The target is the bacterial addiction module antidote protein of the HigA family.

Target sequence: MRKKRLEAIHPGEVLLEEFLKPMDLSQNRLALDISVPPRRINEIVLGKRSITADTALRLSAYFGTSARFWMGLQSQYDLDVKAAELGNRLTREVNPRENANRKDGRRPGRKQQVA

Starting minibinder: GLLAEAQAKMLKIFQKVDRKVARLVKETGNPALHEEVDDALDAGLFALNQEFFAALEKVKGDEKAMYAVGDEYLAKNDKLVDDTVEEARRAN

Backbone model:
């Protein structure tokens, strides 16, 4: 039985539900006030467009948040979507550094990358 | 209100962009046209939004005139989309 998956929360949903709607602020007005085309705001709100660093800075200046607030939401969304896409592939395809160093006991001799 | 109604109708215009660009990409085999159309629209969409709010301010207090401004804004955006997609088609 497949369980219902938690949906990743796009930062555009946060923008719409936690900022625009409570403030009765239209997407067109936001776009005007932060100097971007209104379609870009619409695409972010619909979850079709990522918040870039440029947009995060504009939103933070306008709403009084940090830019890192918006970038953090975007980063979490990107991780949630990719994790769902990968499923168990991550475990199958990636050998943790601890396990990689334990080849046949204690045999050294490989260049190692620091994580 | 007027702004919420205009925003809802602009959603339909943006959906038209998505459909027209998807068709154009399929017809030409050129997926770069998504960004090309978006870039070509950016300045025009921005300018029309500025014009919209400037026009609304000039007729503030006259609800009928404000709705007429909204209708003109929507018509201009609709034409901008059609012209921009057609220019991209002709160039590709």
């Amino acid at each position: 039985m497949r369980k219902k998956r938690l949906e990743a929360i796009h930062p555009g949903e946060v923008l719409l539900e936690e900022f625009l709607k409570p403030m009765d602020l239209s997407q067109n007005r936001l776009a005007l006030d932060i100097s971007v085309p209104p379609r870009r705001i619409n695409e972010i709100v619909l979850g079709k467009r990522s918040i870039t660093a440029d947009t995060a800075l504009r939103l933070s200046a306008y709403f009084g948040t940090s830019a890192r607030f918006w970038m953090g939401l975007q980063s979490q969304y990107d991780l949630d979507v990719k994790a769902a896409e990968l499923g168990n592939r991550l475990t199958r395809e990636v050998n943790p550094r601890e396990n990689a160093n334990r080849k046949d006991g204690r045999r050294p001799g490989r260049k190692q990358q620091v994580a | 209100g007027l702004l919420a109604e205009a925003q809802a109708k602009m959603l339909k215009i943006f959906q038209k962009v998505d459909r027209k660009v998807a068709r154009l990409v399929k017809e030409t085999g050129n997926p770069a046209l998504h960004e090309e159309v978006d870039d070509a629209l950016d300045a025009g969409l921005f300018a029309l939004n500025q014009e919209f709010f400037a026009a609304l301010e000039k007729v503030k207090g006259d609800e009928k005139a404000m709705y007429a401004v909204g209708d003109e804004y929507l018509a201009k955006n609709d034409k901008l989309v059609d012209d921009t997609v057609e220019e991209a088609r002709r160039a590709n």

All structures and effects on binding described here were predicted by computation, and none was measured.

## Mutant 1: Q7→A

Binder Q7, on helix 1, lay against target Q27 and hydrogen-bonded to its backbone. With alanine there, predicted affinity was lower. A7 only grazed target S26, and binder N49 lost its hydrogen bond to the target's N28 side chain. A methyl group probably could not replace the polar contact.

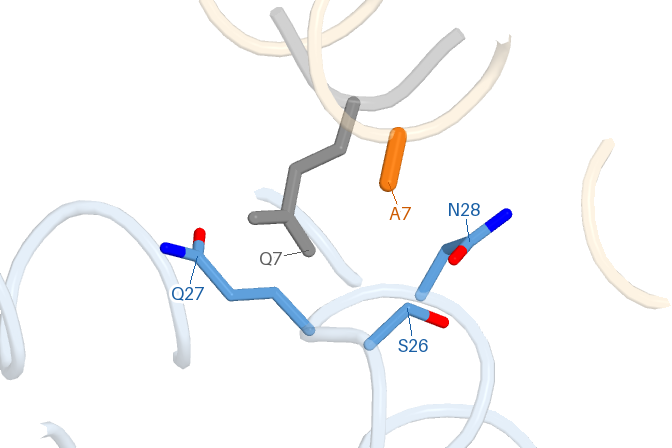
Q7→A beside target S26, Q27 and N28, with the old side chain in gray, the new one in orange and target residues in blue. Here and below, any dashes link polar atoms that lie close in one sampled model; the description keeps to bonds found in a majority of the models.

## Mutant 2: D18→A, F46→Q, Y73→Q

In the parent, D18 (helix 1) formed salt bridges with target R39 and K48, F46 (helix 2) covered the target's S35–P37 loop, and Y73 (helix 3) hydrogen-bonded to target N28. Together the mutations were predicted to be very harmful. No reliable binding pose emerged, so the damage could not be traced to any one contact.

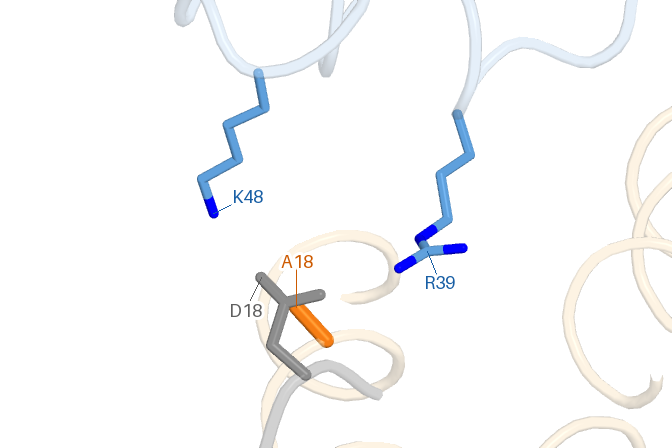
D18→A near target R39 and K48, with the mutant overlaid on the parent's pose.

## Mutant 3: Q7→D

This mutation again replaced the glutamine that bonded to the backbone of target Q27. It was predicted to improve binding, and the mutant became the parent. D7 rested against target S26 and Q27 and hydrogen-bonded to the backbone of Q27 and N28, although binder N49 and Y73 lost their bonds to the N28 side chain. A target helix begins here, and a short carboxylate likely suits its exposed backbone NH groups.

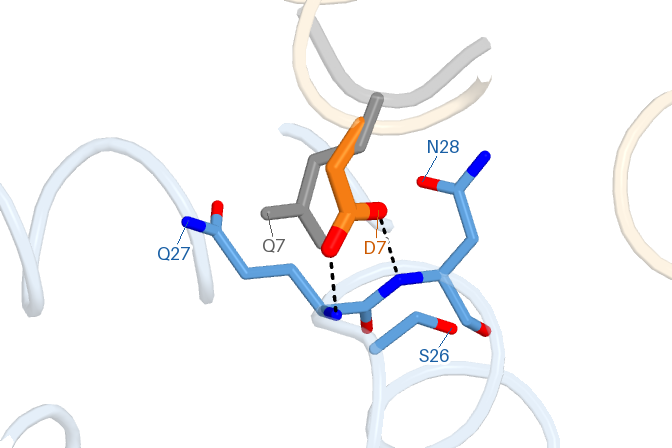
Q7→D with target S26, Q27 and N28.

## Mutant 4: V17→A

V17, on binder helix 1, leaned on target R39. Trimming it was predicted to be harmless but brought no gain, so valine stayed. A17 had no consistent contact with the target, suggesting that the other binder residues around that arginine were enough.

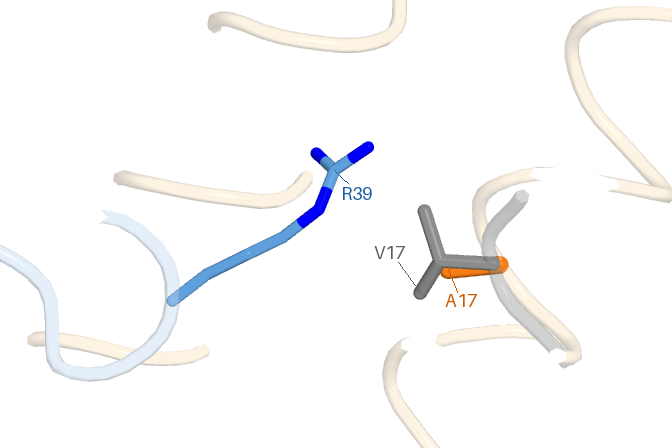
V17→A beside target R39.

## Mutant 5: D7→G

The parent's D7 held the backbone of target Q27 and N28. Glycine was predicted to weaken binding greatly. G7 made no lasting contact, and the return of hydrogen bonds from binder N49 and Y73 to target N28 did not compensate. Losing the carboxylate was the likely cause, perhaps aggravated by glycine's tendency to loosen helices.

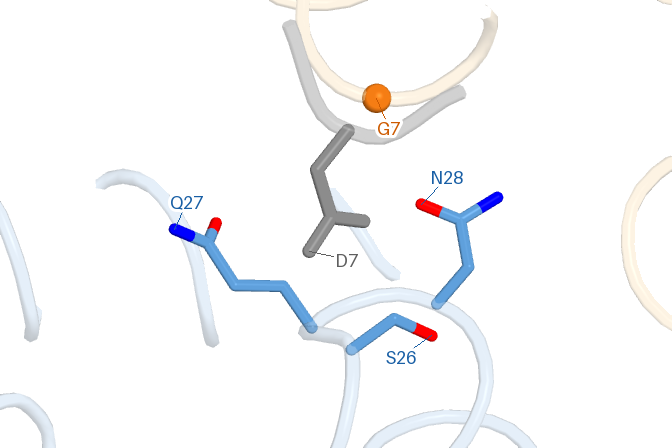
D7→G with target S26, Q27 and N28.

## Mutant 6: L3→Y, D18→Q, L45→W

On helix 1, L3 brushed target S26 and D18 paired with target R39 and K48. On helix 2, L45 sat against target P38 and R39. Predicted affinity was far lower for this mutant, which could not be placed reliably on the target. Added bulk, the lost charge or both may have been responsible.

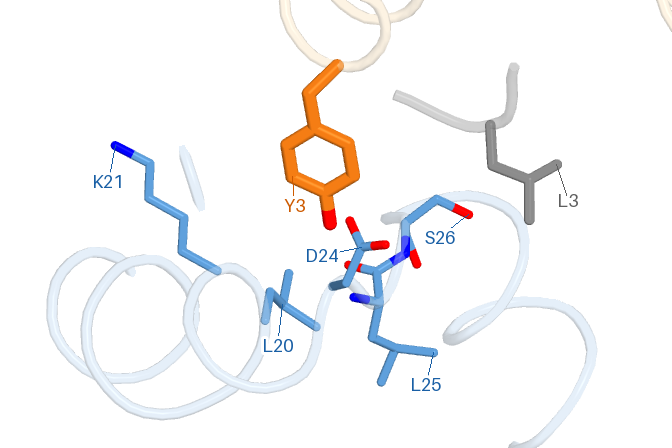
L3→Y, superimposed on the parent's pose, near target L20, K21, D24, L25 and S26.

## Mutant 7: L45→D, F46→L, F53→S

These helix 2 residues formed a hydrophobic strip: L45 met target P38 and R39, F46 met target S35–P37, and F53 met target N28, R29 and L32. The combination was predicted to impair binding severely.

L46 kept the loop contacts, but D45 touched only target P37, and S53 hardly reached target L32. Binder D18 lost its salt bridge to target R39, binder N49 came away from target N28, and binder D38 ended up near the like-charged target E43. Stripping away so much nonpolar surface probably shifted the binder.

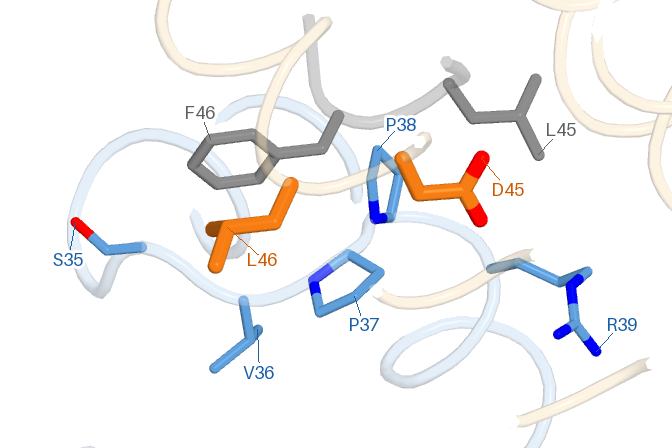
F46→L and L45→D against target S35, V36, P37, P38 and R39.

## Mutant 8: L45→F

Here only the leucine lying on target P38 and R39 changed. Phenylalanine was predicted to strengthen binding and was carried forward. F45 kept the same partners, and binder Y73 regained its hydrogen bond to target N28. A flat ring may cover the proline and the arginine's aliphatic stem better than leucine does.

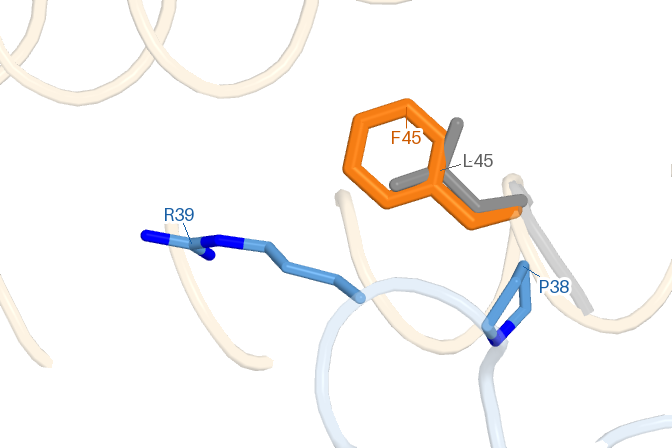
L45→F against target P38 and R39.

## Mutant 9: N49→W

N49, on helix 2, nestled against target N28 and P38 and hydrogen-bonded to the N28 backbone. Tryptophan was predicted to be very harmful, and no convincing complex formed. The indole was probably too large for this spot and unable to reproduce the amide's bonding geometry.

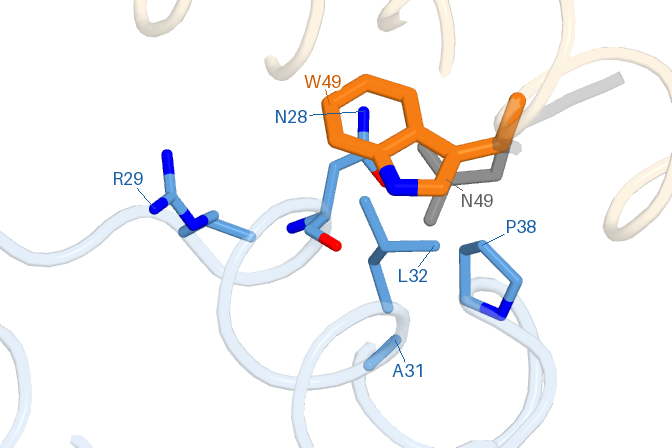
N49→W among target N28, R29, A31, L32 and P38.

## Mutant 10: L11→A, F46→R, Q50→E

L11 (helix 1) skimmed target N42 and L46, while on helix 2, F46 covered target S35–P37 and Q50 touched target L32. Predicted affinity was essentially unchanged, and the parent was kept. R46 still lay along the loop and added a hydrogen bond to the backbone of target S35, E50 stayed on target L32, and A11 grazed target N42. These positions seemed tolerant, though gains and losses could have cancelled.

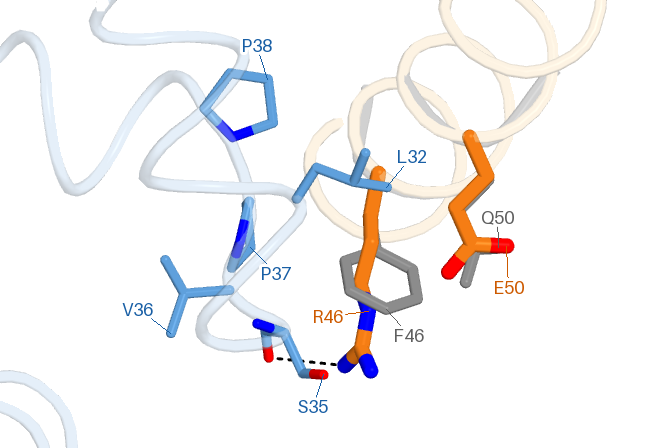
F46→R and Q50→E with target L32, S35, V36, P37 and P38.

## Mutant 11: D42→W, N49→W, F53→I

Along helix 2, D42 touched target P37 and paired with target R39, N49 bonded to the backbone of target N28, and F53 covered target N28, R29 and L32. This set was predicted to weaken binding sharply, leaving no dependable pose. N49→W had done that alone, so little could be learned about the other mutations.

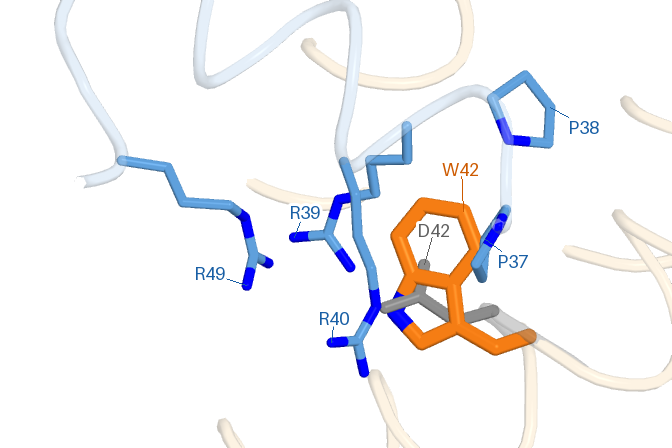
D42→W, overlaid on the parent's pose, with target P37, P38, R39, R40 and R49.

## Mutant 12: F45→W

The parent's F45 rested on target P38 and R39. With tryptophan, predicted affinity was much lower. W45 touched the same residues, so the contacts did not explain the drop. The larger ring may have exceeded the room available.

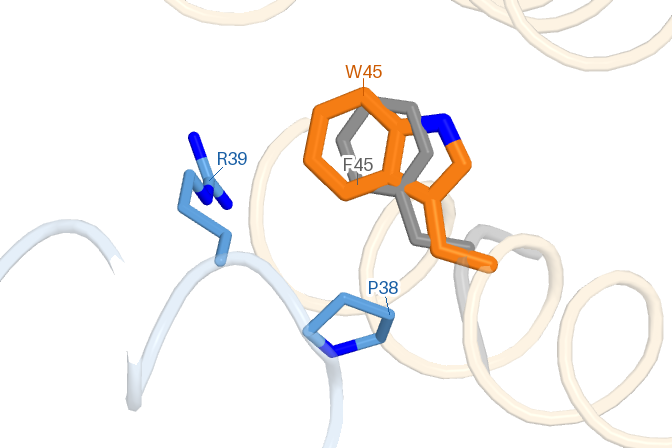
F45→W against target P38 and R39.

## Mutant 13: D38→W, D42→Y, Y73→L

D38 and D42, a turn apart on helix 2, formed salt bridges with target R39, and Y73 hydrogen-bonded to target N28. Replacing them was predicted to impair binding heavily. No trustworthy pose remained. Exchanging the arginine's acidic partners for bulky aromatics was a plausible cause, but none of these mutations was tested alone.

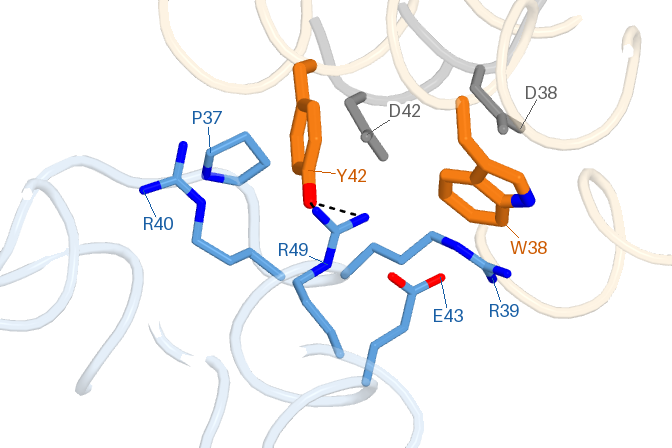
D42→Y and D38→W near target P37, R39, R40, E43 and R49.

## Mutant 14: Q15→K

Q15, on helix 1, had no regular contact with the target. Lysine was predicted to be harmless, with no benefit, and was not kept. K15 did not engage the target either, which probably explains why the added charge mattered so little.

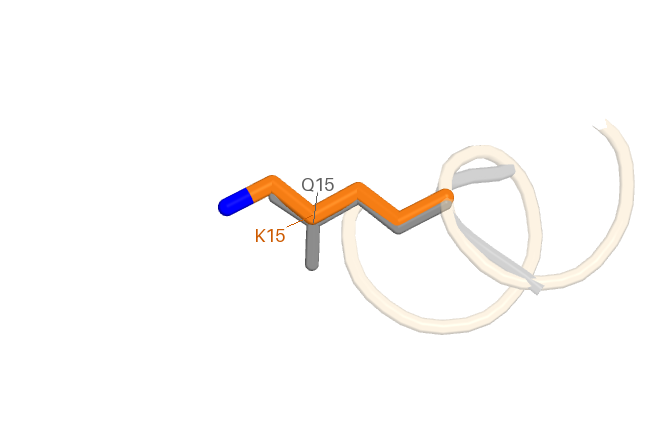
Q15→K, with no target residue near enough to draw.

## Mutant 15: F53→S

The ring of binder F53 spanned target N28, R29 and L32. Serine, now tested alone, was predicted to be very harmful. S53 reached only L32, and binder Q50 lost its own contact with that leucine. A small polar side chain apparently left too much of this target helix uncovered.

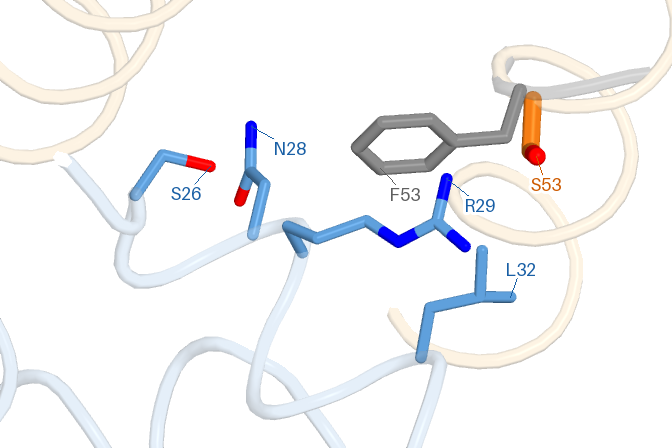
F53→S with target S26, N28, R29 and L32.

## Mutant 16: F45→Y

This mutation added a hydroxyl to the ring lying on target P38 and R39. It was predicted to weaken binding, though less than tryptophan had. Y45 kept the same partners, so the contacts offered no explanation. One possibility was the cost of partly burying a hydroxyl without a bonding partner.

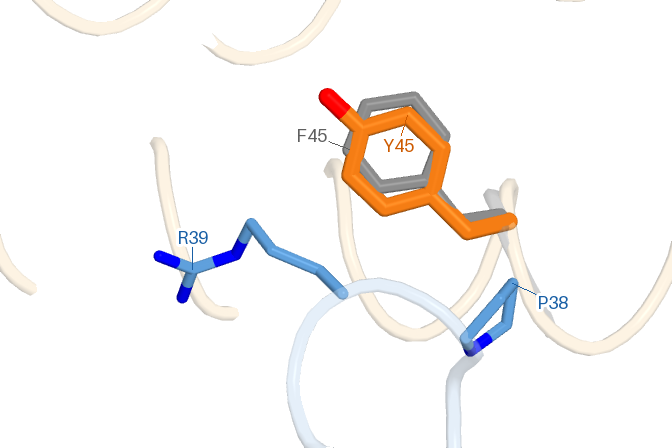
F45→Y against target P38 and R39.

## Mutant 17: A6→I, L11→Q, H34→K

On helix 1, A6 lightly touched target N28, and L11 skimmed target N42 and L46. H34, on helix 2, had no stable target contact. The combination was predicted to be helpful, and all three mutations were kept.

Q11 settled against target N42 and L46 and hydrogen-bonded to N42, while binder N49 recovered its bond to the target's N28 side chain. I6 remained marginal and K34 made no steady contact. The amide pairing at Q11 was the likeliest contributor, but no mutant isolated it.

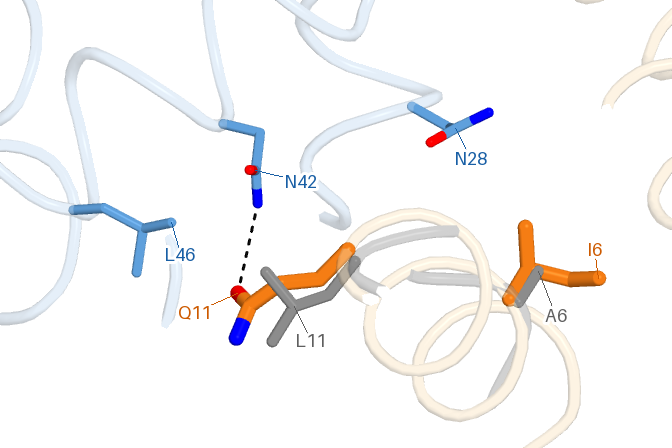
L11→Q and A6→I with target N28, N42 and L46.

## What the predictions favor

Mutant 17 was the best design overall. It carried A6→I, Q7→D, L11→Q, H34→K and L45→F, and its predicted affinity was far higher than that of the start.

Final sequence: GLLAEIDAKMQKIFQKVDRKVARLVKETGNPALKEEVDDALDAGFFALNQEFFAALEKVKGDEKAMYAVGDEYLAKNDKLVDDTVEEARRAN

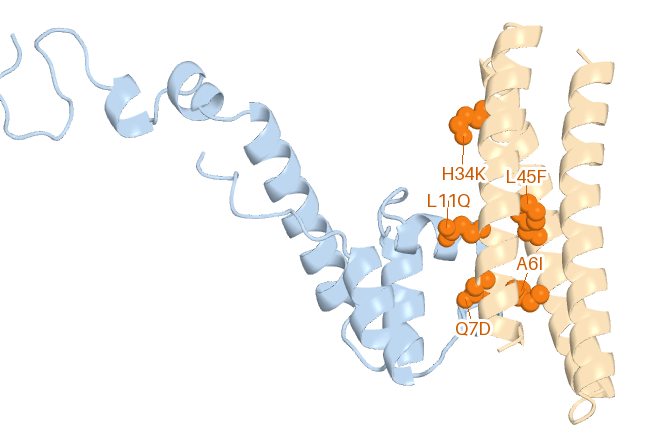
The final complex, with the target in pale blue, the binder in pale orange and side chains that differ from the start as orange spheres.

The predictions favor aspartate at binder position 7 for the backbone of target Q27 and N28, phenylalanine at 45 over target P38 and R39, a compact amide at 49 against target N28, and a large nonpolar ring at 53 across target N28, R29 and L32. Each has support from single mutations.

With evidence only from combined mutations, they also favor acids at binder positions 18, 38 and 42 facing target R39 and K48, glutamine at 11 for target N42, and tyrosine at 73 for target N28. Binder F14 lay against target P38, R39 and N42 but was never varied. Binder positions 15 and 17, and probably 46 and 50, allow some freedom.

The changes to avoid, according to the predictions, are alanine or glycine at 7, tyrosine or tryptophan at 45, tryptophan at 49, serine at 53 and, less certainly, removal of the acids around target R39.